The target is a minor tail protein, and the sequence shown may be only one of its domains. The binder is a nanobody, and residues are numbered sequentially along each chain.

Target sequence: MSTVYLILNETTFIGTDQVTTEPVEVYDNLQGAMDWIHDLAQDNDVLVEDDANSVYIPPAEGIETDEYYIIEMELKS

Starting nanobody: QVQLQESGGGLVQAGGSLRLSCAASGIDFSRGIMAWYRQTPGKQRERIAIIFPRDDTDYVDSVKGRFTISRDDAKNTMYLQMNSLIPEDTAVYYCNLKKNVNLQRLEFWGRGTQVTVSS

Backbone model:
Amino acid sequence: MSTVYLILNETTFIGTDQVTTEPVEVYDNLQGAMDWIHDLAQDNDVLVEDDANSVYIPPAEGIETDEYYIIEMELKS
Amino acid sequence: QVQLQESGGGLVQAGGSLRLSCAASGIDFSRGIMAWYRQTPGKQRERIAIIFPRDDTDYVDSVKGRFTISRDDAKNTMYLQMNSLIPEDTAVYYCNLKKNVNLQRLEFWGRGTQVTVSS
Repeated sequence: MSTVYLILNETTFIGTDQVTTEPVEVYDNLQGAMDWIHDLAQDNDVLVEDDANSVYIPPAEGIETDEYYIIEMELKS
Repeated sequence: QVQLQESGGGLVQAGGSLRLSCAASGIDFSRGIMAWYRQTPGKQRERIAIIFPRDDTDYVDSVKGRFTISRDDAKNTMYLQMNSLIPEDTAVYYCNLKKNVNLQRLEFWGRGTQVTVSS
């Protein structure tokens, strides 16, 4: 069994309950995934949500959420 | 056990105001993304207001300028101030929390509170 760390981008749309989730990157170590999240936060001048290892990019008014977060997964063999 | 509980609903005349509250237990609202949804019978539930960890907010056009979402992290409570109510605002209102904890994506819903606006 191997542990991987997947970065997901979740987009939600105001006015509905529609949600889309797309994989962005995968790392074999948590630090790599955390570095990616912190780089994204720095590039967008936003803060990382420390207890979640996530960042959201505030959307333009009226349209959608744009959040990036890390999940841990096990690769089955 | 995580629980979200809405309160403040009821019957109100058109033009009136209500303030909904959503109190959380078993989970901390801080750094979560929170929203209000509403649903009328036979229709799909719609998200009408959303608030982000740093208090950025957004609204569906039909409530913009009339409804205000806010939160008080110290009281672990989110609010929806509803002004200038119209009969079309009649619905069950639900609070929603999305939060990432320990590398897991969590989502919780309240049980809903009825708002009825009479003409």

Every structure and every binding outcome described here is a computer prediction; none has been measured.

The starting nanobody is the first baseline. What happens if aspartate 58 is mutated to alanine and valine 101 to alanine? Asp58, in the second binding loop (CDR2), only grazes the target's Ile14, and Val101, in the third loop (CDR3), has no lasting contact. Predicted binding is much weaker, and the model no longer finds a docking arrangement it trusts. The lost contacts are too slight to explain so large a drop, and the pair cannot be separated here. The baseline stays as it was.

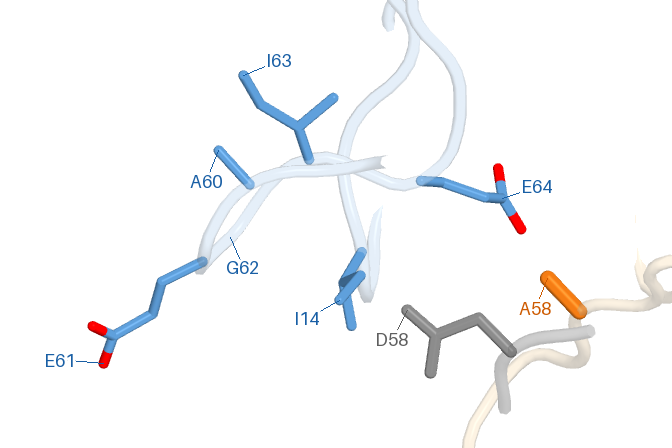
Close-up of aspartate 58 to alanine, with the old side chain in gray, the new one in orange and target residues, including Ile14 and Glu64, in blue. Throughout, dashed lines are the polar contacts of just the one model drawn; the text counts only contacts that most of the models share.

Now take two subtle swaps on the same baseline: phenylalanine 52 to tyrosine in CDR2, and leucine 103 to isoleucine in CDR3. Phe52 lies against the target's Tyr56 and Thr65, while Leu103 nestles against Tyr5, Ile70, Ile71 and Glu72. Are such close relatives interchangeable? Not as a pair: the predicted binding is much weaker, again with no trustworthy arrangement. Perhaps the added hydroxyl or the reshaped hydrophobic side chain fits badly, but this step cannot say which. Both mutations are dropped.

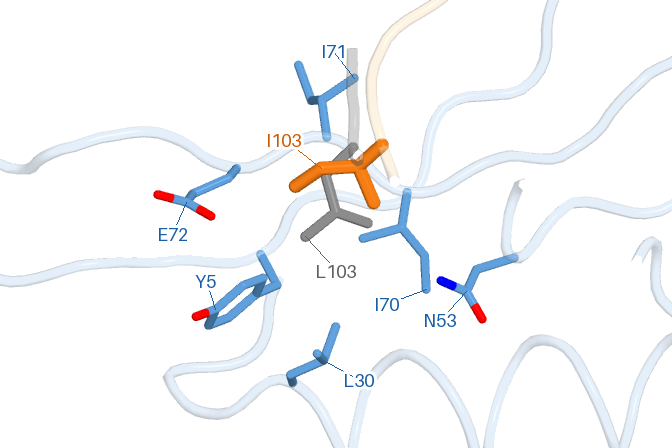
Close-up of leucine 103 to isoleucine beside target residues Tyr5, Ile70, Ile71 and Glu72.

Arginine 31, in the first loop (CDR1), rests on the target's Asp51. Can asparagine, polar but uncharged, stand in for it? This single mutation makes predicted binding much weaker, and the modelled complex loses its definition. A likely reason is charge: arginine's positive charge suits the acidic stretch of Glu49, Asp50 and Asp51, and asparagine has none to offer. Arg31 stays in the baseline.

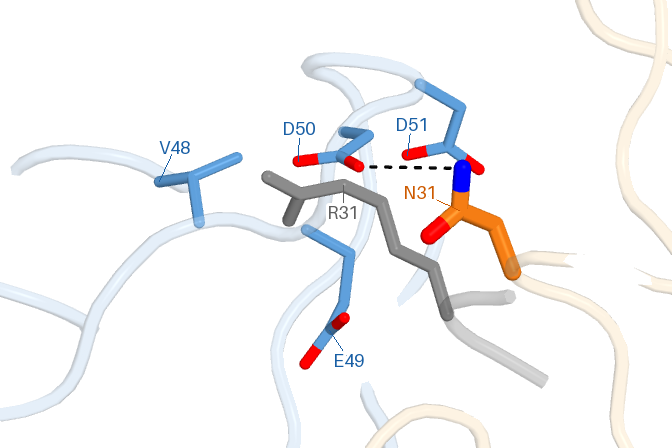
Close-up of arginine 31 to asparagine near target residues Glu49, Asp50 and Asp51.

What if aspartate 58 to alanine returns, this time with lysine 99 to glutamine? Asp58 still only brushes Ile14, and Lys99, in CDR3, touches nothing steadily. Here predicted binding is stronger, so both mutations enter the baseline. Ala58 keeps the same faint touch and Gln99 remains without a partner. Elsewhere, the binder's Ile50 now meets Ile14 and Leu103 reaches Asn53, while Arg47 gives up a hydrogen bond to Thr12. These small shifts don't show which mutation helps, or why.

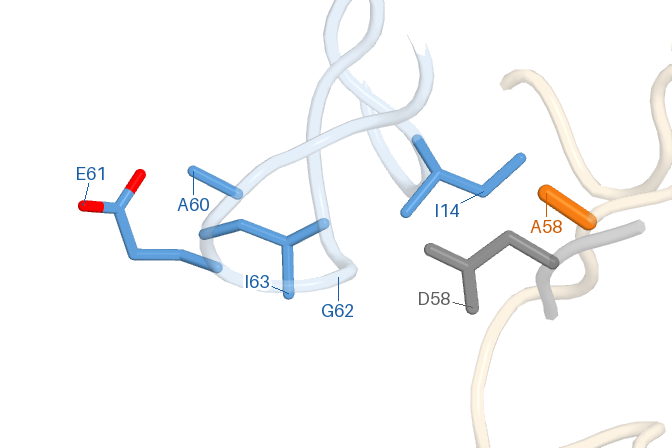
Close-up of aspartate 58 to alanine near target residues Ile14, Glu61 and Ile63.

In this new baseline, Arg31 both lies against Asp51 and forms a salt bridge with it. Next door, Gly32 has no steady contact. Suppose arginine 31 becomes asparagine while glycine 32 becomes arginine: does the charge work just as well one place along? Predicted binding is much weaker, and no reliable arrangement emerges. The inference is that a positive charge at 32 does not replace the one at 31. The baseline is unchanged.

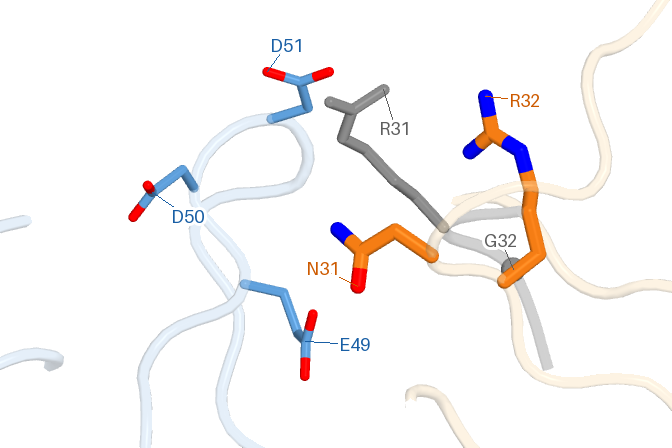
Close-up of arginine 31 to asparagine and glycine 32 to arginine, laid onto the earlier design's pose, with target residues Glu49, Asp50 and Asp51.

Phe52 covers Tyr56 and Thr65; Leu106, in CDR3, has no lasting contact. What follows from trimming phenylalanine 52 to valine and changing leucine 106 to glutamate? The prediction moves to stronger binding, and both mutations are carried forward. Val52 keeps Tyr56 but lets go of Thr65, and Glu106 still touches nothing steadily. Meanwhile the framework residue Arg47 forms a salt bridge with Glu64 and its side chain bonds to the backbone of Thr16, although its own backbone bonds to Gly15 and Thr16 disappear. Ile50 also meets Glu64, and Tyr37 leaves Asp17. The smaller valine may give these neighbors room, but the two mutations came together, so neither can claim the gain.

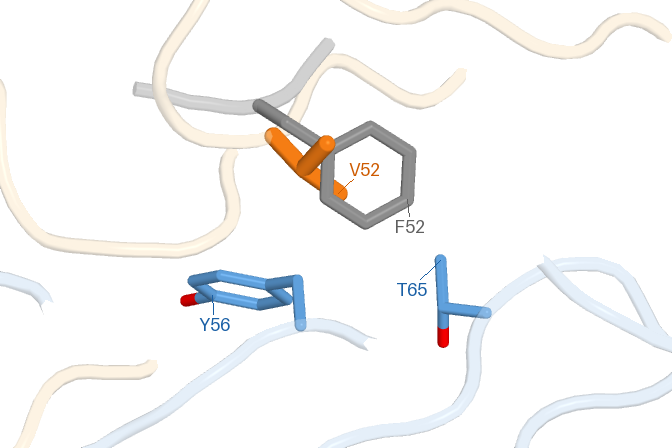
Close-up of phenylalanine 52 to valine beside target residues Tyr56 and Thr65.

Isoleucine 33, in CDR1, sits against the target's Tyr56. Would arginine, long and charged, do better or worse there? Predicted binding is stronger, and because this mutation is alone, the gain is its own. Arg33 joins the baseline. It still lies against Tyr56, and Asn100 gains a hydrogen bond to Asn53, while Arg47 loses its bond to the backbone of Phe13, Pro53 leaves Glu49 and Ala58 leaves Glu64. Arginine plausibly helps by keeping the contact with the aromatic ring while adding positive charge opposite an acidic target.

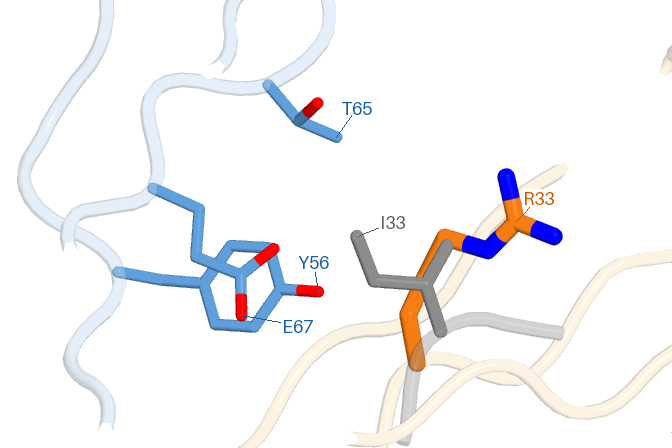
Close-up of isoleucine 33 to arginine near target residues Tyr56, Thr65 and Glu67.

Consider tyrosine 59 to arginine in CDR2 with leucine 103 to methionine in CDR3. Tyr59 just grazes Ile14; Leu103 now touches Tyr5, Leu30, Asn53, Ile70, Ile71 and Glu72. Does either matter? Together they leave predicted binding about the same, and the baseline does not change. Arg59 finds no steady partner. Met103 loses only Tyr5 and gains a backbone-to-backbone hydrogen bond with Glu72, perhaps because methionine is also hydrophobic and similar in size. Arg47 shifts from Glu64 toward Thr12 and Asp17, and Arg54 leaves Leu47.

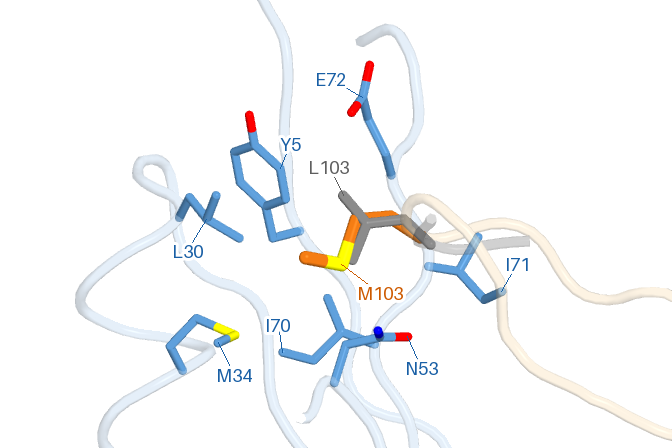
Close-up of leucine 103 to methionine among target residues Leu30, Ile70, Ile71 and Glu72.

Two arginines come next. Arg54, in CDR2, lies on Leu47; Arg105, in CDR3, makes salt bridges with both Glu10 and Glu67 and rests on Tyr69. What do arginine 54 to glutamate and arginine 105 to lysine do? Predicted binding is weaker, so the baseline keeps both arginines. Glu54 finds Val46 and Tyr56, including a bond to the backbone of Tyr56, while Lys105 keeps Glu67 and Tyr69 but loses Glu10. Less favorable charge pairing probably contributes, though the two mutations' shares are unknown.

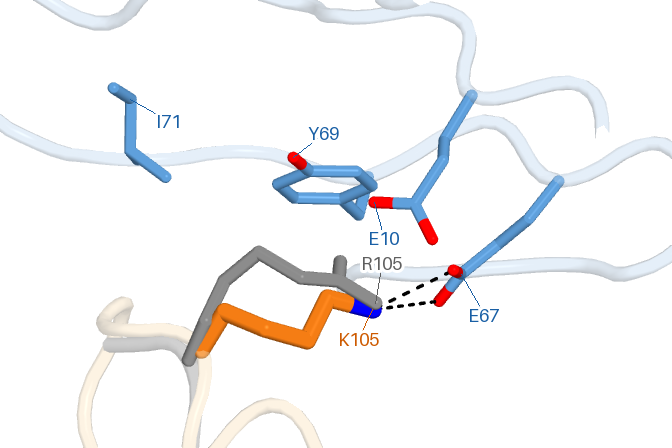
Close-up of arginine 105 to lysine near target residues Glu10, Glu67 and Tyr69.

Ile50, in CDR2, touches Glu64 and Thr65. Could a much larger side chain cover more? With isoleucine 50 to tryptophan, predicted binding comes out weaker, and isoleucine is retained. Trp50 holds on to Glu64 but not Thr65. Arg33 gains a salt bridge with the target's Asp50 and hydrogen bonds to Ser54 and Tyr56, yet Arg47 loses its packing on Glu64 and its bond to the backbone of Thr16, and Asn100 loses its bond to Asn53's side chain. The bulk of tryptophan may disturb a fit that isoleucine allows.

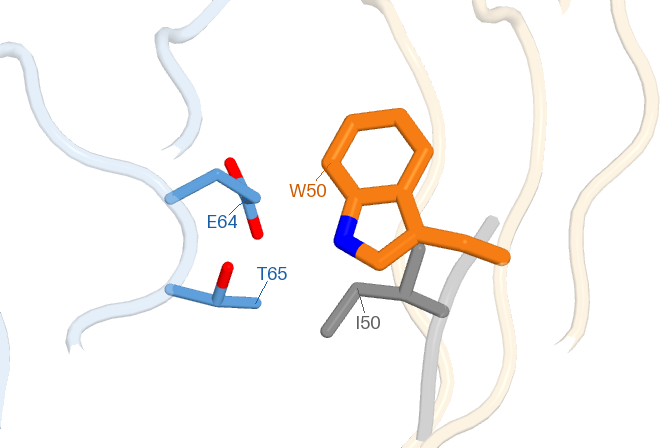
Close-up of isoleucine 50 to tryptophan beside target residues Glu64 and Thr65.

Pro53, in CDR2, leans on Tyr56. Asn100, in CDR3, is busier: its side chain bonds to Asn53 and to the backbones of Asn53 and Ile70, and it lies against Tyr69. How do proline 53 to leucine and asparagine 100 to aspartate fare? Much weaker predicted binding is the answer, with no dependable arrangement left to inspect. A negative charge at 100, close to the target's Glu67, is a plausible problem, but leucine 53 may share the blame. The baseline holds.

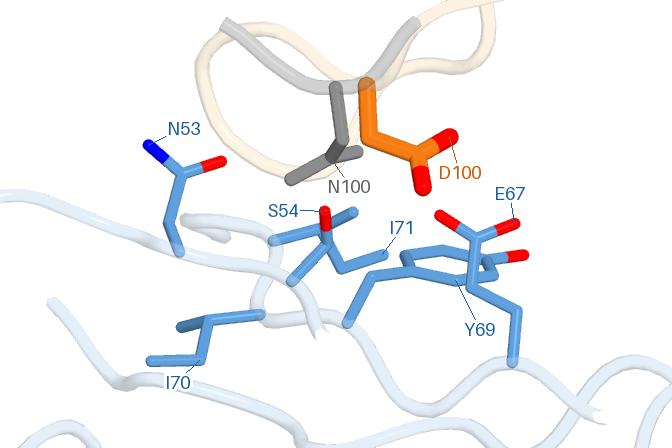
Close-up of asparagine 100 to aspartate, laid onto the earlier design's pose, with target residues Asn53, Glu67, Tyr69 and Ile70.

What if arginine 33 goes back to isoleucine while arginine 54 becomes serine? In the baseline, Arg33 rests on Tyr56 and Arg54 on Leu47. The computed result is much weaker binding, and both arginines remain. Ile33 still meets Tyr56, but Ser54 reaches nothing steadily. Leu103 and Gln104 each gain a hydrogen bond to the backbone of Glu72, without rescuing the prediction. Losing the positive charge at 33 fits the earlier gain from adding it, though serine 54 may also contribute.

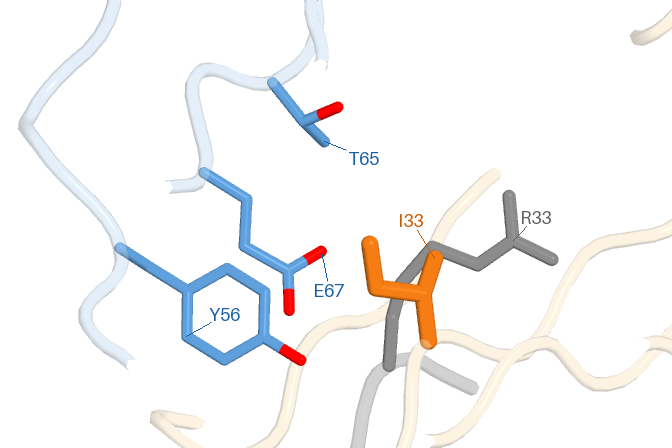
Close-up of arginine 33 to isoleucine near target residues Tyr56, Thr65 and Glu67.

Do two aromatic rings in CDR2 improve matters? Valine 52, which touches Tyr56, returns to phenylalanine, and arginine 54, which touches Leu47, becomes tyrosine. Predicted binding is much weaker, and neither mutation is kept. Yet Phe52 touches Tyr56 and Thr65, Tyr54 touches Leu47 and Glu49, and Gln44, Arg47 and Leu103 all gain contacts as well. The contacts do not explain this result: a longer list of them is no guarantee of a better prediction.

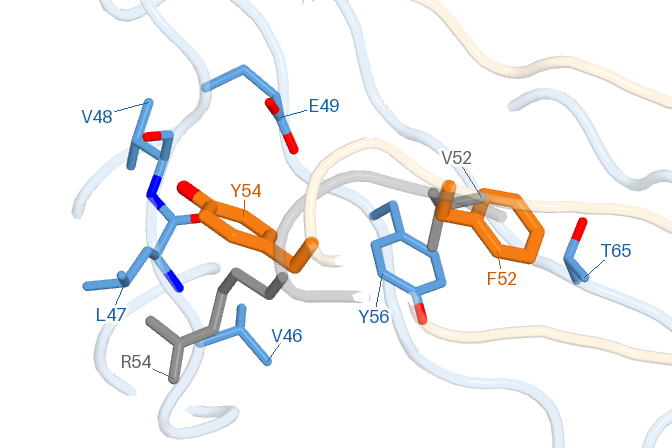
Close-up of arginine 54 to tyrosine and valine 52 to phenylalanine near target residues Leu47, Glu49, Tyr56 and Thr65.

Then what of an aromatic ring at 54 alone, arginine to phenylalanine, where the old side chain rests on Leu47? Predicted binding is about the same, so the baseline stands. Phe54 covers Leu47 and also Val48. Hydrophobic contact may offset the lost charge.

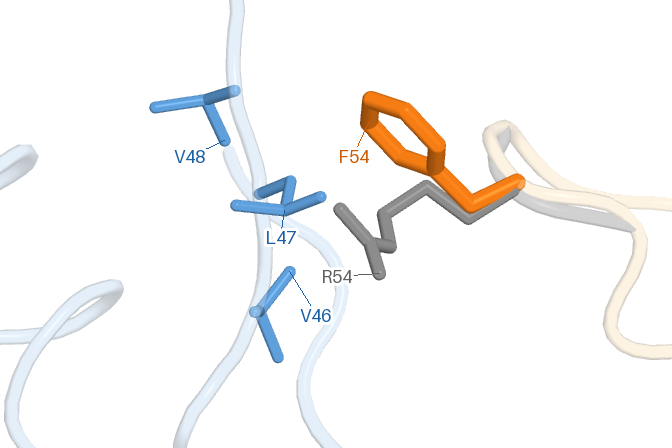
Close-up of arginine 54 to phenylalanine beside target residues Val46, Leu47 and Val48.

Valine 101 to alanine can now be seen by itself. With no steady contact to begin with, does Val101 matter? Hardly: predicted binding is essentially unchanged, and the mutation is not adopted. Ala101 also touches nothing steadily, which fits the flat result. Around it, Arg31 settles on Asp51, Pro53 on Glu49, and Asn100 trades its bond to Asn53's side chain for one to the backbone of Ala52.

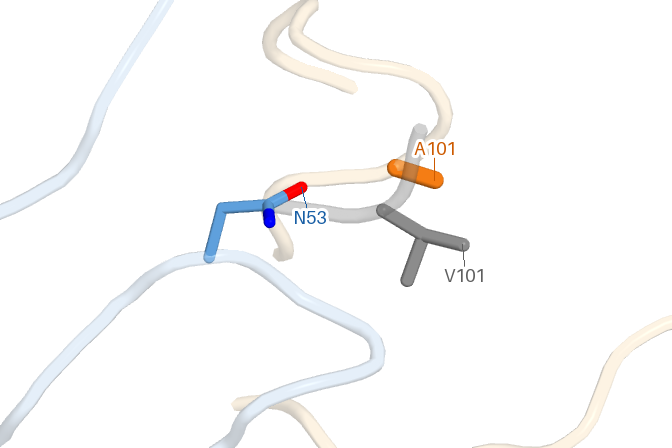
Close-up of valine 101 to alanine, with target residue Asn53.

Might histidine replace arginine 33 on Tyr56, while alanine 58, which only skims Glu64, grows into tyrosine? Predicted binding is much weaker, and the baseline keeps Arg33 and Ala58. His33 rests on Tyr56 and hydrogen-bonds to it, and Tyr58 spreads over Pro59, Glu64 and Thr65. Val52 gains Thr65, Pro53 gains Glu49 and Arg47 gains Thr12, but Arg47's packing on Glu64 and Asn100's bond to Asn53 are lost. Histidine's weaker positive charge may be part of the reason; the bulk at 58 cannot be ruled out.

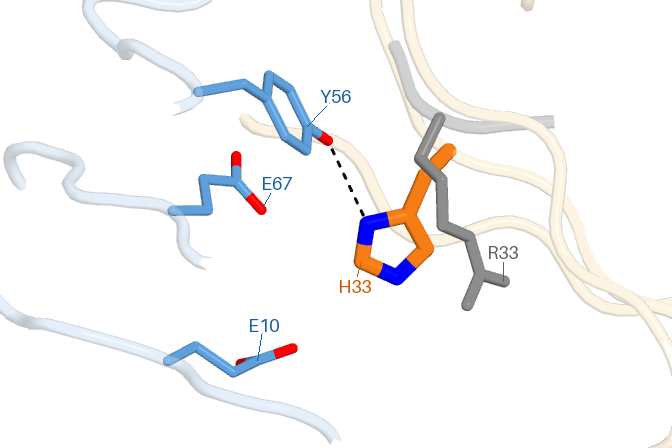
Close-up of arginine 33 to histidine near target residues Glu10, Tyr56 and Glu67.

Finally, does restoring the original aspartate at 58 undo anything? Alanine 58 to aspartate leaves predicted binding about the same, so alanine stays. Asp58 merely grazes Ile14 and Glu64. Nearby, Arg47 bonds to the backbone of Phe13 and Val60 meets Ile14, while Leu103 gains a backbone bond with Glu72. With such faint contact, the side chain at 58 may simply have little influence when it is small.

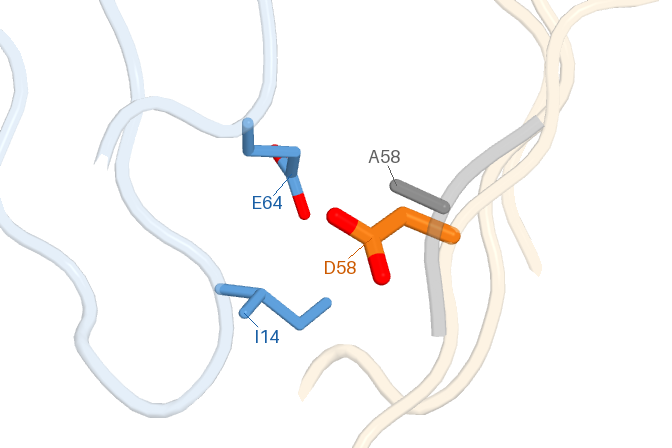
Close-up of alanine 58 to aspartate near target residues Ile14 and Glu64.

The best design is therefore the baseline reached with isoleucine 33 to arginine. It also carries phenylalanine 52 to valine, aspartate 58 to alanine, lysine 99 to glutamine and leucine 106 to glutamate. Its predicted binding is far stronger than the starting nanobody's, though the modelled interface is only moderately confident.

Final nanobody: QVQLQESGGGLVQAGGSLRLSCAASGIDFSRGRMAWYRQTPGKQRERIAIIVPRDDTAYVDSVKGRFTISRDDAKNTMYLQMNSLIPEDTAVYYCNLKQNVNLQREEFWGRGTQVTVSS

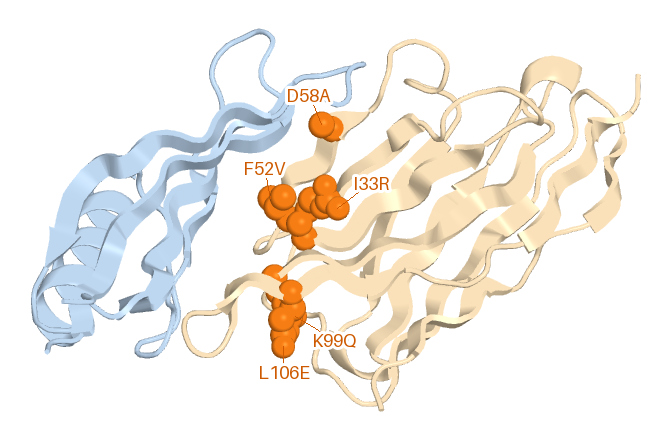
The whole final complex, with the target in pale blue, the binder in pale orange and the side chains that differ from the start as orange spheres.

What does this target want from a binder? Above all, the predictions favor positive charge facing its acidic residues. Arg31 faces Glu49 and Asp51, and both attempts to replace it fail badly. Arg33 on Tyr56 is the clearest single gain. Arg105 pairs with Glu10 and Glu67, and lysine there loses one partner, although that test included a second mutation. Lys98 with Glu10, and Arg47 with Glu64, appear to play similar roles but are never mutated.

Between these charges, position 103 wants a flexible hydrophobic side chain: methionine is tolerated in a pair, while isoleucine belongs to a pair that fails. Position 100 seems to suit a neutral, hydrogen-bonding asparagine. Isoleucine fits better than tryptophan at 50, and valine at 52 appears in the better designs, always with that paired-mutation doubt. Position 54 accepts arginine or phenylalanine, and small side chains serve at 58.

The predictions advise against removing the arginines at 31 and 33, adding negative charge near the target's acidic residues, or forcing bulk into CDR2 simply to collect more contacts.